Interviewer: How does a binder grip a surface where exposed hydrocarbon lies beside charged side chains and bare backbone? That is the problem at this site on a Roadblock/LC7 domain-containing protein from Nocardioides.

The target is: MAPASSLAKALPSIDAQWASLVDVLDAVDAPAYALLSTESGFPLKAHGYGVRDLVTAVRAAAGTFEARRAEIVVADDVATLELDSGTTQTVIAAISSRRGQHLLSVTAEGVSMPVLRAWTHHTATKFGALLDRP

The starting 88-residue minibinder is: SANFKNISDYSQEQRNSLYSIASFVLQKREENGEGPEEDLSDEDKEEMREALEERMPDLSEEEIEKALESLEEIKDAYVEVVEEEEAQ

Computed backbone of the complex, before any changes:
């Protein structure tokens, strides 16, 4: 019971940074999605998903990150996996903190991979620092 | 008065609170070896209620009961997705 309460109390600390990401994604004139989850595939925050699609997406993100671990790149203590399907780009970032490892997945059409990488990496870095606070 | 809500009626911030609350309880159940199809126990529901009171303190008791129904909707979505994966 206590471990869920600890993370739950820390989650509000990232709300402003999450809202900033959502604002950026809402400015894209094309579909864009964001997802924060536990590394085992349980959702904590989401943008752009209905409930059923959300559950599918968090499980797929966790599974893909594990399955394609050889393609993960680490920069500035953030591990990222980039997925390019041609029209749709996704970046999955692993966020390590005192509260465990979490996954941030950002998906968009009409955004170049370097831009999407920068948004996702920046947000993941901020989340890690905020979740490390006592 | 009755104030009926489902997941689509909540603000994004409220939905994220519901997602995280459901996730904490469901993850703990999985760690304890409980399958997703098992009904939420009274202890599970009490834990969810306590989290709702902490994260969404402005909810009335009636609104908390509707929020618990929305949390169960999230659990039901997990059951449905897991069953579809197993059927493939």
């Amino acid at each position: 019971m206590a471990p869920a309460s600890s993370l739950a109390k820390a989650l509000p600390s990232i709300d402003a940074q999450w809202a900033s990401l959502v604002d950026v994604l809402d400015a894209v004139d094309a579909p864009a999605y964001a997802l924060l989850s536990t590394e085992s595939g349980f959702p904590l925050k989401a943008h752009g998903y209905g409930v059923r699609d959300l559950v599918t997406a968090v499980r797929a993100a966790a599974g893909t990150f594990e399955a394609r671990r050889a393609e993960i790149v680490v920069a500035d203590d953030v591990a990222t996996l980039e997925l390019d399907s041609g029209t749709t780009q996704t970046v999955i970032a692993a966020i390590s903190s005192r509260r465990g490892q979490h996954l941030l997945s950002v998906t968009a059409e009409g955004v170049s991979m370097p831009v999407l990488r920068a948004w996702t990496h920046h947000t993941a870095t901020k989340f890690g620092a905020l979740l490390d606070r006592p | 008065s009755a104030n009926f809500k489902n997941i689509s009626d909540y603000s994004q911030e409220q939905r994220n609170s519901l997602y995280s609350i459901a996730s904490f309880v469901l993850q703990k159940r999985e760690e304890n070896g409980e399958g997703p199809e098992e009904d939420l126990s009274d202890e599970d529901k009490e834990e969810m209620r306590e989290a709702l009171e902490e994260r969404m303190p402005d909810l009335s008791e009636e609104e908390i009961e509707k929020a618990l129904e929305s949390l169960e909707e999230i659990k039901d979505a997990y059951v449905e997705v897991v069953e579809e994966e197993e059927a493939q």

Designer: The binder's second helix lies across target Phe42 to Ala46, and its fourth faces target Arg52, Val55 and Arg59. Every structure and outcome here is computed, and none is confirmed by experiment.

Interviewer: What does the binder mutation set N16Q/Y19W/Y78S do to the predicted strength of the complex?

Designer: It weakens it greatly, leaving no reliable placement. Binder Asn16 and Tyr78 originally hydrogen-bond to target backbone, while Tyr19 covers target Pro43, Ala46 and Leu54. Any of the three changes could be responsible.

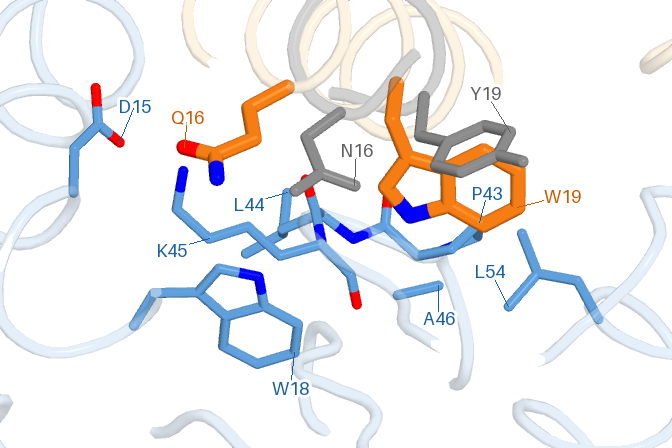
Y19W and N16Q overlaid on the earlier pose near target Lys45 and Ala46, with old side chains gray, new ones orange and target residues blue. The close-ups each come from a single predicted structure, whose polar contacts are dashed; the description keeps to bonds found in a majority of the models.

Interviewer: True or false: relative to the start, S23W/V81S/E85W is predicted to favor binding.

Designer: False; it strongly disfavors it, and docking becomes uncertain. Tryptophan may crowd target Phe42 and Pro43, where binder Ser23 sits, and E85W removes a salt bridge to target Arg59.

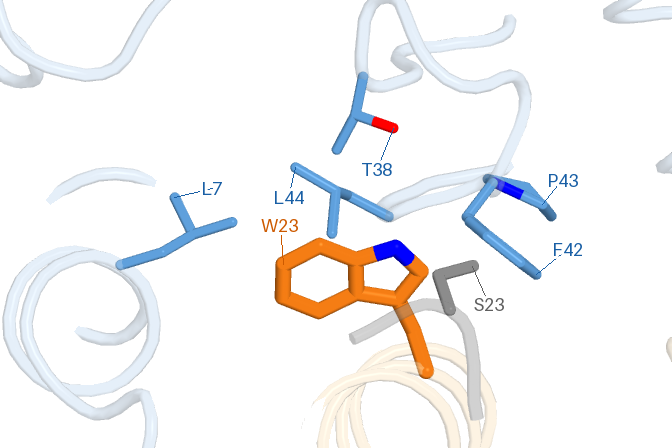
S23W beside target Phe42, Pro43 and Leu44.

Interviewer: True or false: S23G/A77L/E85A is expected to bind less tightly than the start.

Designer: True, much less. Binder Leu77 reaches target Val51, but Gly23 loses the hydrogen bond to target Pro43, and the bridge to target Arg59 disappears. Glycine may also loosen the helix.

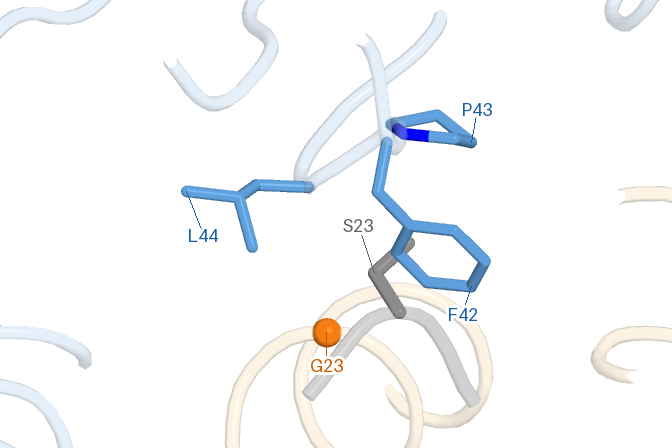
S23G near target Phe42 and Leu44.

Interviewer: How does E47Q/R55E/E85R stack up against the start on predicted binding?

Designer: Far behind, with no dependable pose. Binder Arg55 donates a hydrogen bond to target Ala8's backbone, which glutamate cannot do, and binder Arg85 could repel target Arg59.

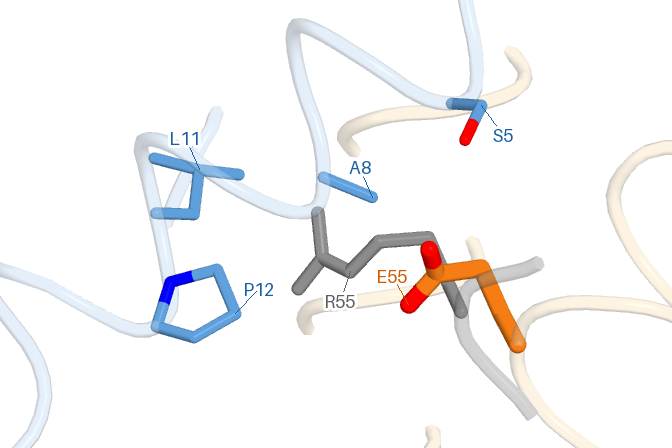
R55E near target Ala8 and Leu11.

Interviewer: What does F24I/L26M/E30H do to the modelled complex?

Designer: It strengthens it, so all three mutations carry forward. Binder Ile24 keeps target Leu7, Ala8 and Leu11 while giving up Ala4 and Leu44. Binder Met26 stays against target Phe42, and His30 adds a hydrogen bond to target Ser40. The gain may come from a snugger fit or that bond; nothing separates them.

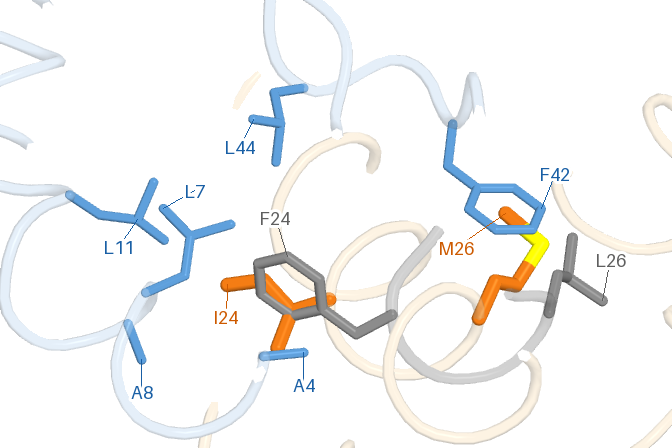
F24I and L26M with target Leu7, Leu11 and Phe42.

Interviewer: True or false: relative to this new best design, S23Y/Y78M/V81H should favor binding.

Designer: False; predicted binding falls sharply. Binder Tyr23 reaches target His102 and His81 bonds to target Arg59, but the pose shifts, and binder Tyr19 leaves target Ala46 and Val51. New contacts need not compensate for displaced ones.

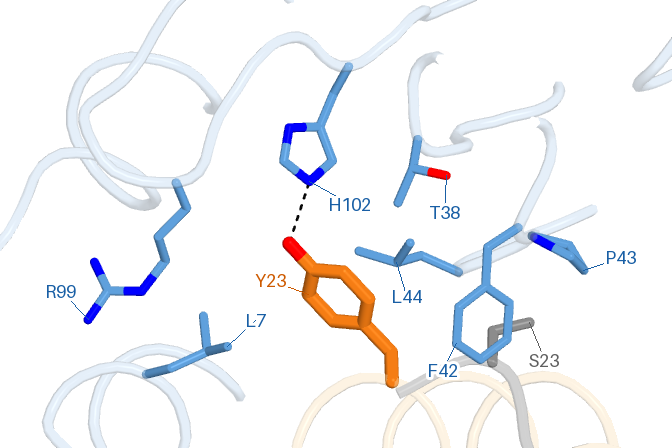
S23Y among target Leu7, Phe42 and His102.

Interviewer: True or false: Q12E/S23A/A77V is modelled to bind less tightly than the best design so far.

Designer: False; they are roughly equal, so it is not kept. Binder Ala23 meets target Leu44, Val77 meets target Arg52 and Val55, and Glu12 bonds to target His47. Binder Gln27, however, loses target Thr38 and Phe42, perhaps cancelling those gains.

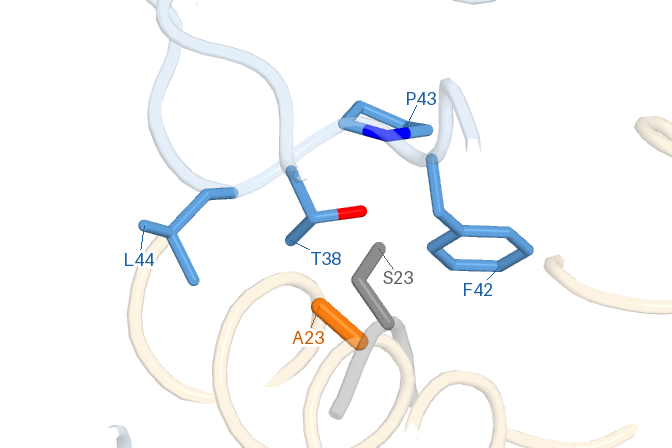
S23A next to target Phe42 and Leu44.

Interviewer: How does F4H/N16H/I24M compare in the predictions?

Designer: It is far behind and has no trustworthy placement. The mutations disturb binder Phe4's nonpolar contact with target Val51, Asn16's bond to target Ala46 and Ile24's fit against target Leu7 and Leu11.

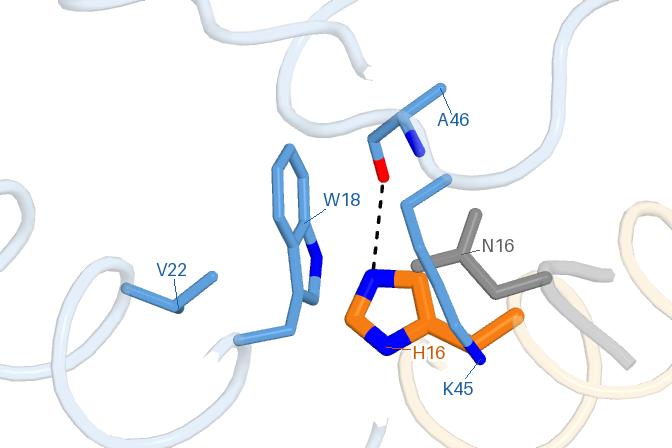
N16H near target Lys45 and Ala46.

Interviewer: What does I7V/K28R/G35K do to predicted affinity?

Designer: It lowers it greatly. Binder Val7 touches target Val51, while Arg28 and Lys35 make no lasting contact. Binder Gln27 loses its bond to target Thr38, but the contacts hardly explain so large a drop.

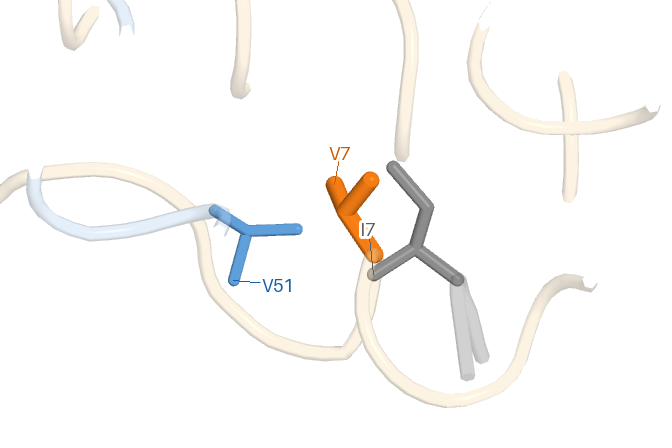
I7V beside target Val51.

Interviewer: True or false: N16E/Q27R/H30L is expected to favor binding.

Designer: False; it heavily disfavors it, and no clear pose emerges. Binder Gln27 and His30 hydrogen-bond to target Ser40, which leucine cannot do and arginine may be too long for. Glutamate also lacks the donor group of binder Asn16.

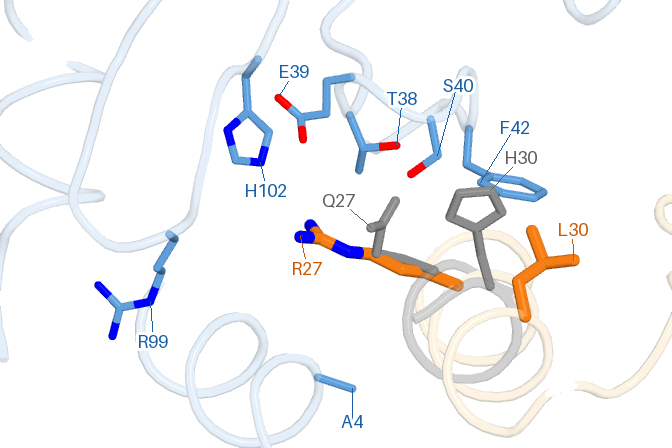
Q27R and H30L near target Thr38, Ser40 and Phe42.

Interviewer: True or false: Q27M/Y78E/E80R binds less tightly in the model.

Designer: True, by a wide margin, with its position unresolved. The binder gives up Gln27's amide, Tyr78's ring against target Phe42 and Val55, and Glu80's bridge to target Arg52, which would now face a like charge.

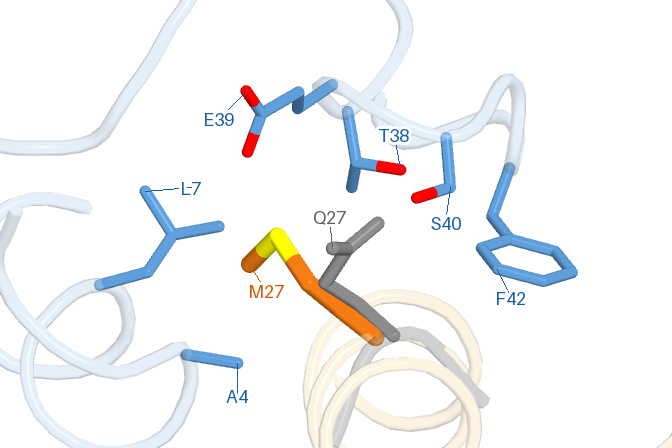
Q27M overlaid on the earlier pose near target Thr38 and Ser40.

Interviewer: Where does F4M/Q27I/K28I stand on predicted binding?

Designer: Roughly level, and it is set aside. Binder Met4 leaves target Val51, Ile27 keeps only target Phe42, and Ile28 gains target Ala4. Binder Gln27's hydrogen bonds therefore look dispensable, at least alongside these changes.

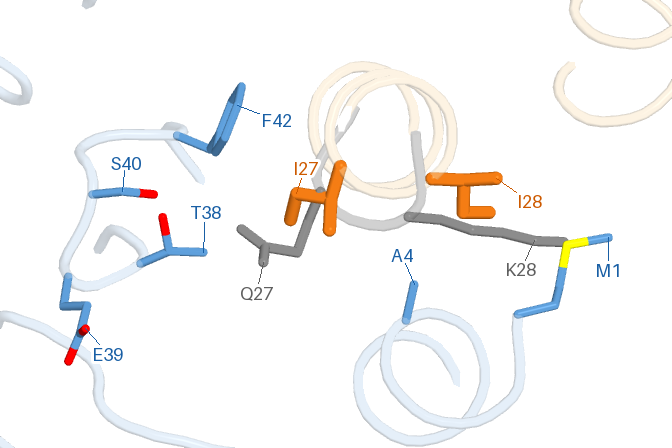
Q27I and K28I near target Ala4 and Phe42.

Interviewer: What does S23A/L40F/A77V do to the computed strength of the complex?

Designer: It increases it, and all three mutations carry forward. Binder Ala23 trades a hydrogen bond to target Pro43 for nonpolar contact spanning target Phe42 and Leu44. Binder Val77 meets target Val51 and Arg52, while Phe40 makes no lasting contact. The same alanine and valine only drew level alongside Q12E, so either Q12E hurts or L40F helps indirectly, or both.

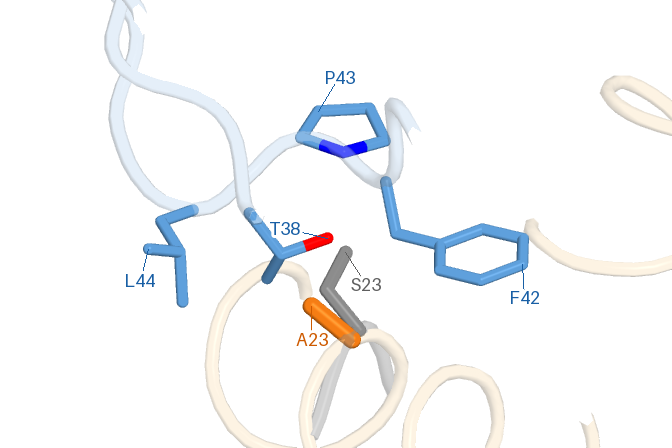
S23A against target Phe42 and Leu44.

Interviewer: True or false: relative to this updated best design, Q12Y/A23V/E31L should favor binding.

Designer: False; predicted binding is far worse and the pose uncertain. Binder Gln12 and Glu31 had hydrogen-bonded to the backbone of target Ala46 and Ala4, respectively. Branched valine may also be too wide for binder position 23.

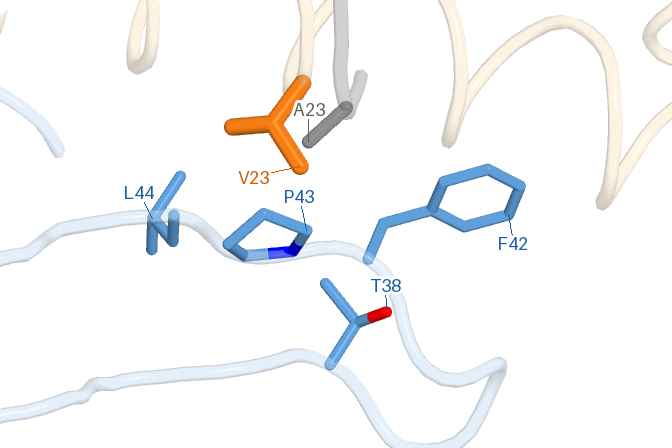
A23V beside target Phe42, Pro43 and Leu44.

Interviewer: True or false: I7V/M26L/V81N is predicted to bind less tightly.

Designer: True. Binder Val7 and Leu26 keep their predecessors' partners. Binder Asn81 bonds to target Thr56 and Arg59 but leaves target Arg52, which also loses its bridge from binder Glu84. That may be a poor exchange.

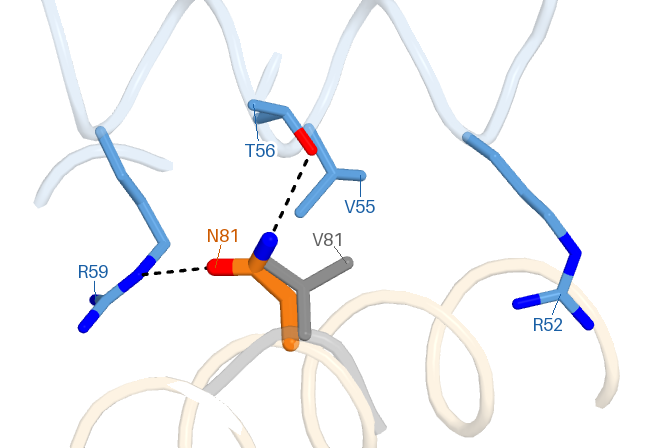
V81N among target Arg52, Val55, Thr56 and Arg59.

Interviewer: How does Y19L/V77F/Y78W stack up on modelled binding?

Designer: Far behind. Binder Tyr19 spans target Leu44, Ala46, Val51 and Leu54, whereas leucine reaches only Leu54. Binder Phe77 leaves target Val51, and Trp78 swaps a hydrogen bond with target Arg59 for one with Gly41. Extra bulk on the fourth helix apparently fails to compensate.

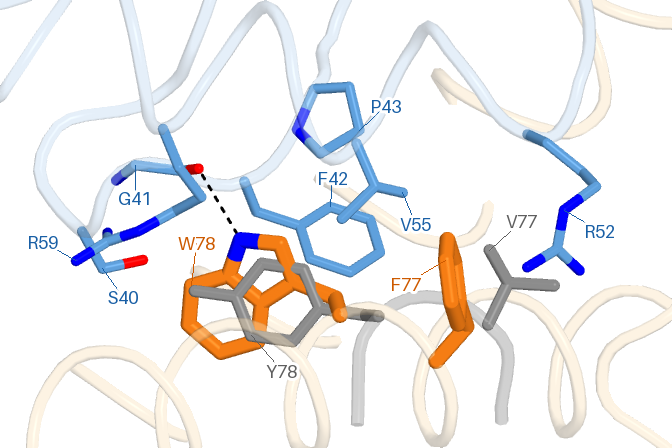
Y78W and V77F near target Phe42, Arg52 and Val55.

Interviewer: What does K28V/V77Q/E84S do to expected affinity?

Designer: It weakens it. Binder Gln77 only grazes target Val51 and Val55, Ser84 cannot bridge to target Arg52, and Val28 has no steady partner. Both nonpolar and charged contacts are lost, and either could matter.

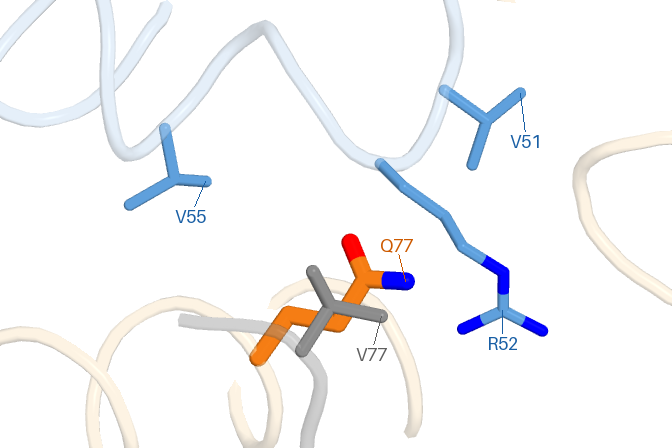
V77Q near target Val51, Arg52 and Val55.

Interviewer: True or false: N16A/R55M/E85P favors binding in the predictions.

Designer: False; it strongly disfavors it, leaving no credible pose. It removes binder Asn16's amide and the salt bridges from binder Arg55 to target Asp15 and binder Glu85 to target Arg59. Proline may also distort the helix.

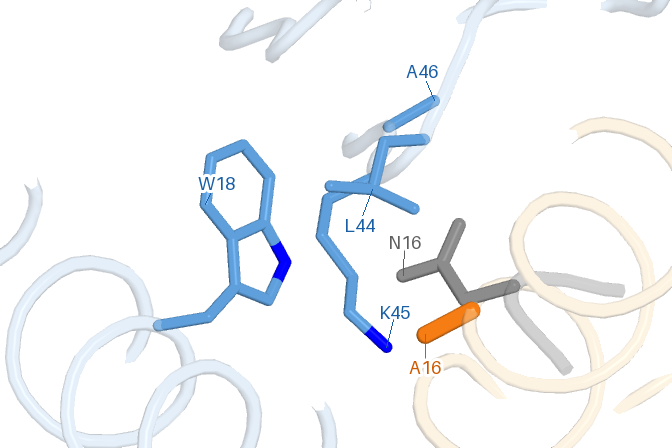
N16A beside target Lys45 and Ala46.

Interviewer: True or false: N16K/I24V/E84D is computed to bind less tightly.

Designer: True, far less, and the pose moves. Binder Lys16 loses target Lys45 and Ala46, possibly through repulsion from that lysine. The shorter binder Val24 and Asp84 no longer reach target Leu11 and Arg52, respectively.

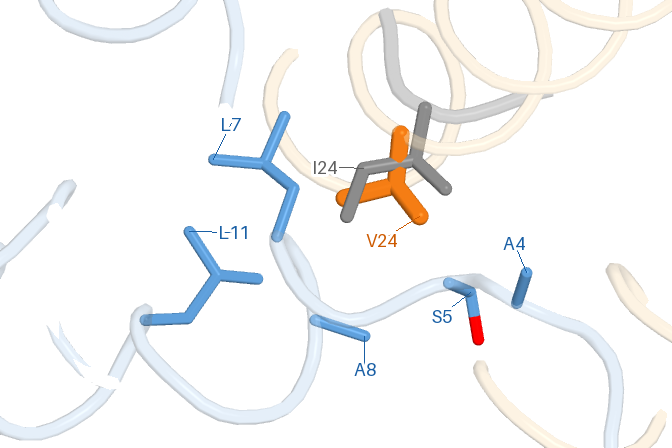
I24V near target Leu7, Ala8 and Leu11.

Interviewer: Which design comes out best overall?

Designer: The one carrying S23A/F24I/L26M/E30H/L40F/A77V, whose predicted binding is far better than the start's, with a confidently modelled interface.

Its sequence is: SANFKNISDYSQEQRNSLYSIAAIVMQKRHENGEGPEEDFSDEDKEEMREALEERMPDLSEEEIEKALESLEEIKDVYVEVVEEEEAQ

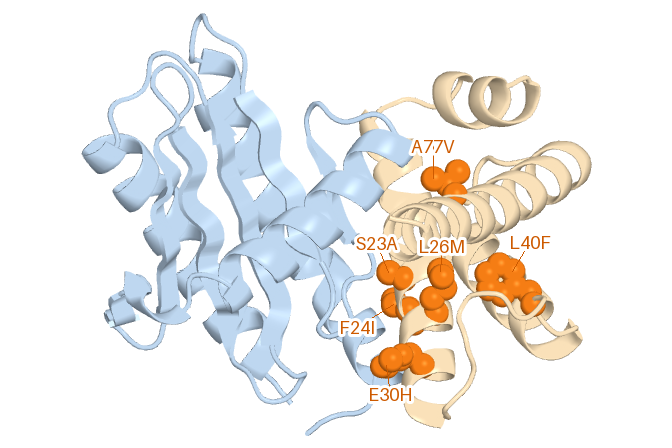
The final complex, with the target pale blue, the binder pale orange and changed side chains as orange spheres.

Interviewer: What does this target want from a binder?

Designer: The predictions favor a closely fitted nonpolar center. On the binder's second helix, that means Tyr19 over target Ala46 and Leu54, a small Ala23 against target Phe42 and Leu44, Ile24 against target Leu7 and Leu11, and Met26 beside target Phe42. On its fourth helix, Val77, Tyr78 and Val81 cover the patch around target Val51 and Val55.

Around that center, they favor binder Asn16 bonding to target Ala46's backbone and binder His30 bonding to target Ser40. Charges should be complementary: binder Arg55 for target Asp15, and binder Glu80, Glu84 and Glu85 for target Arg52 and Arg59.

They argue against bulk or glycine at binder position 23, replacing binder Asn16 or Tyr78, and shortening or reversing the binder's acids. Since every step combines mutations, each single-residue preference remains an inference.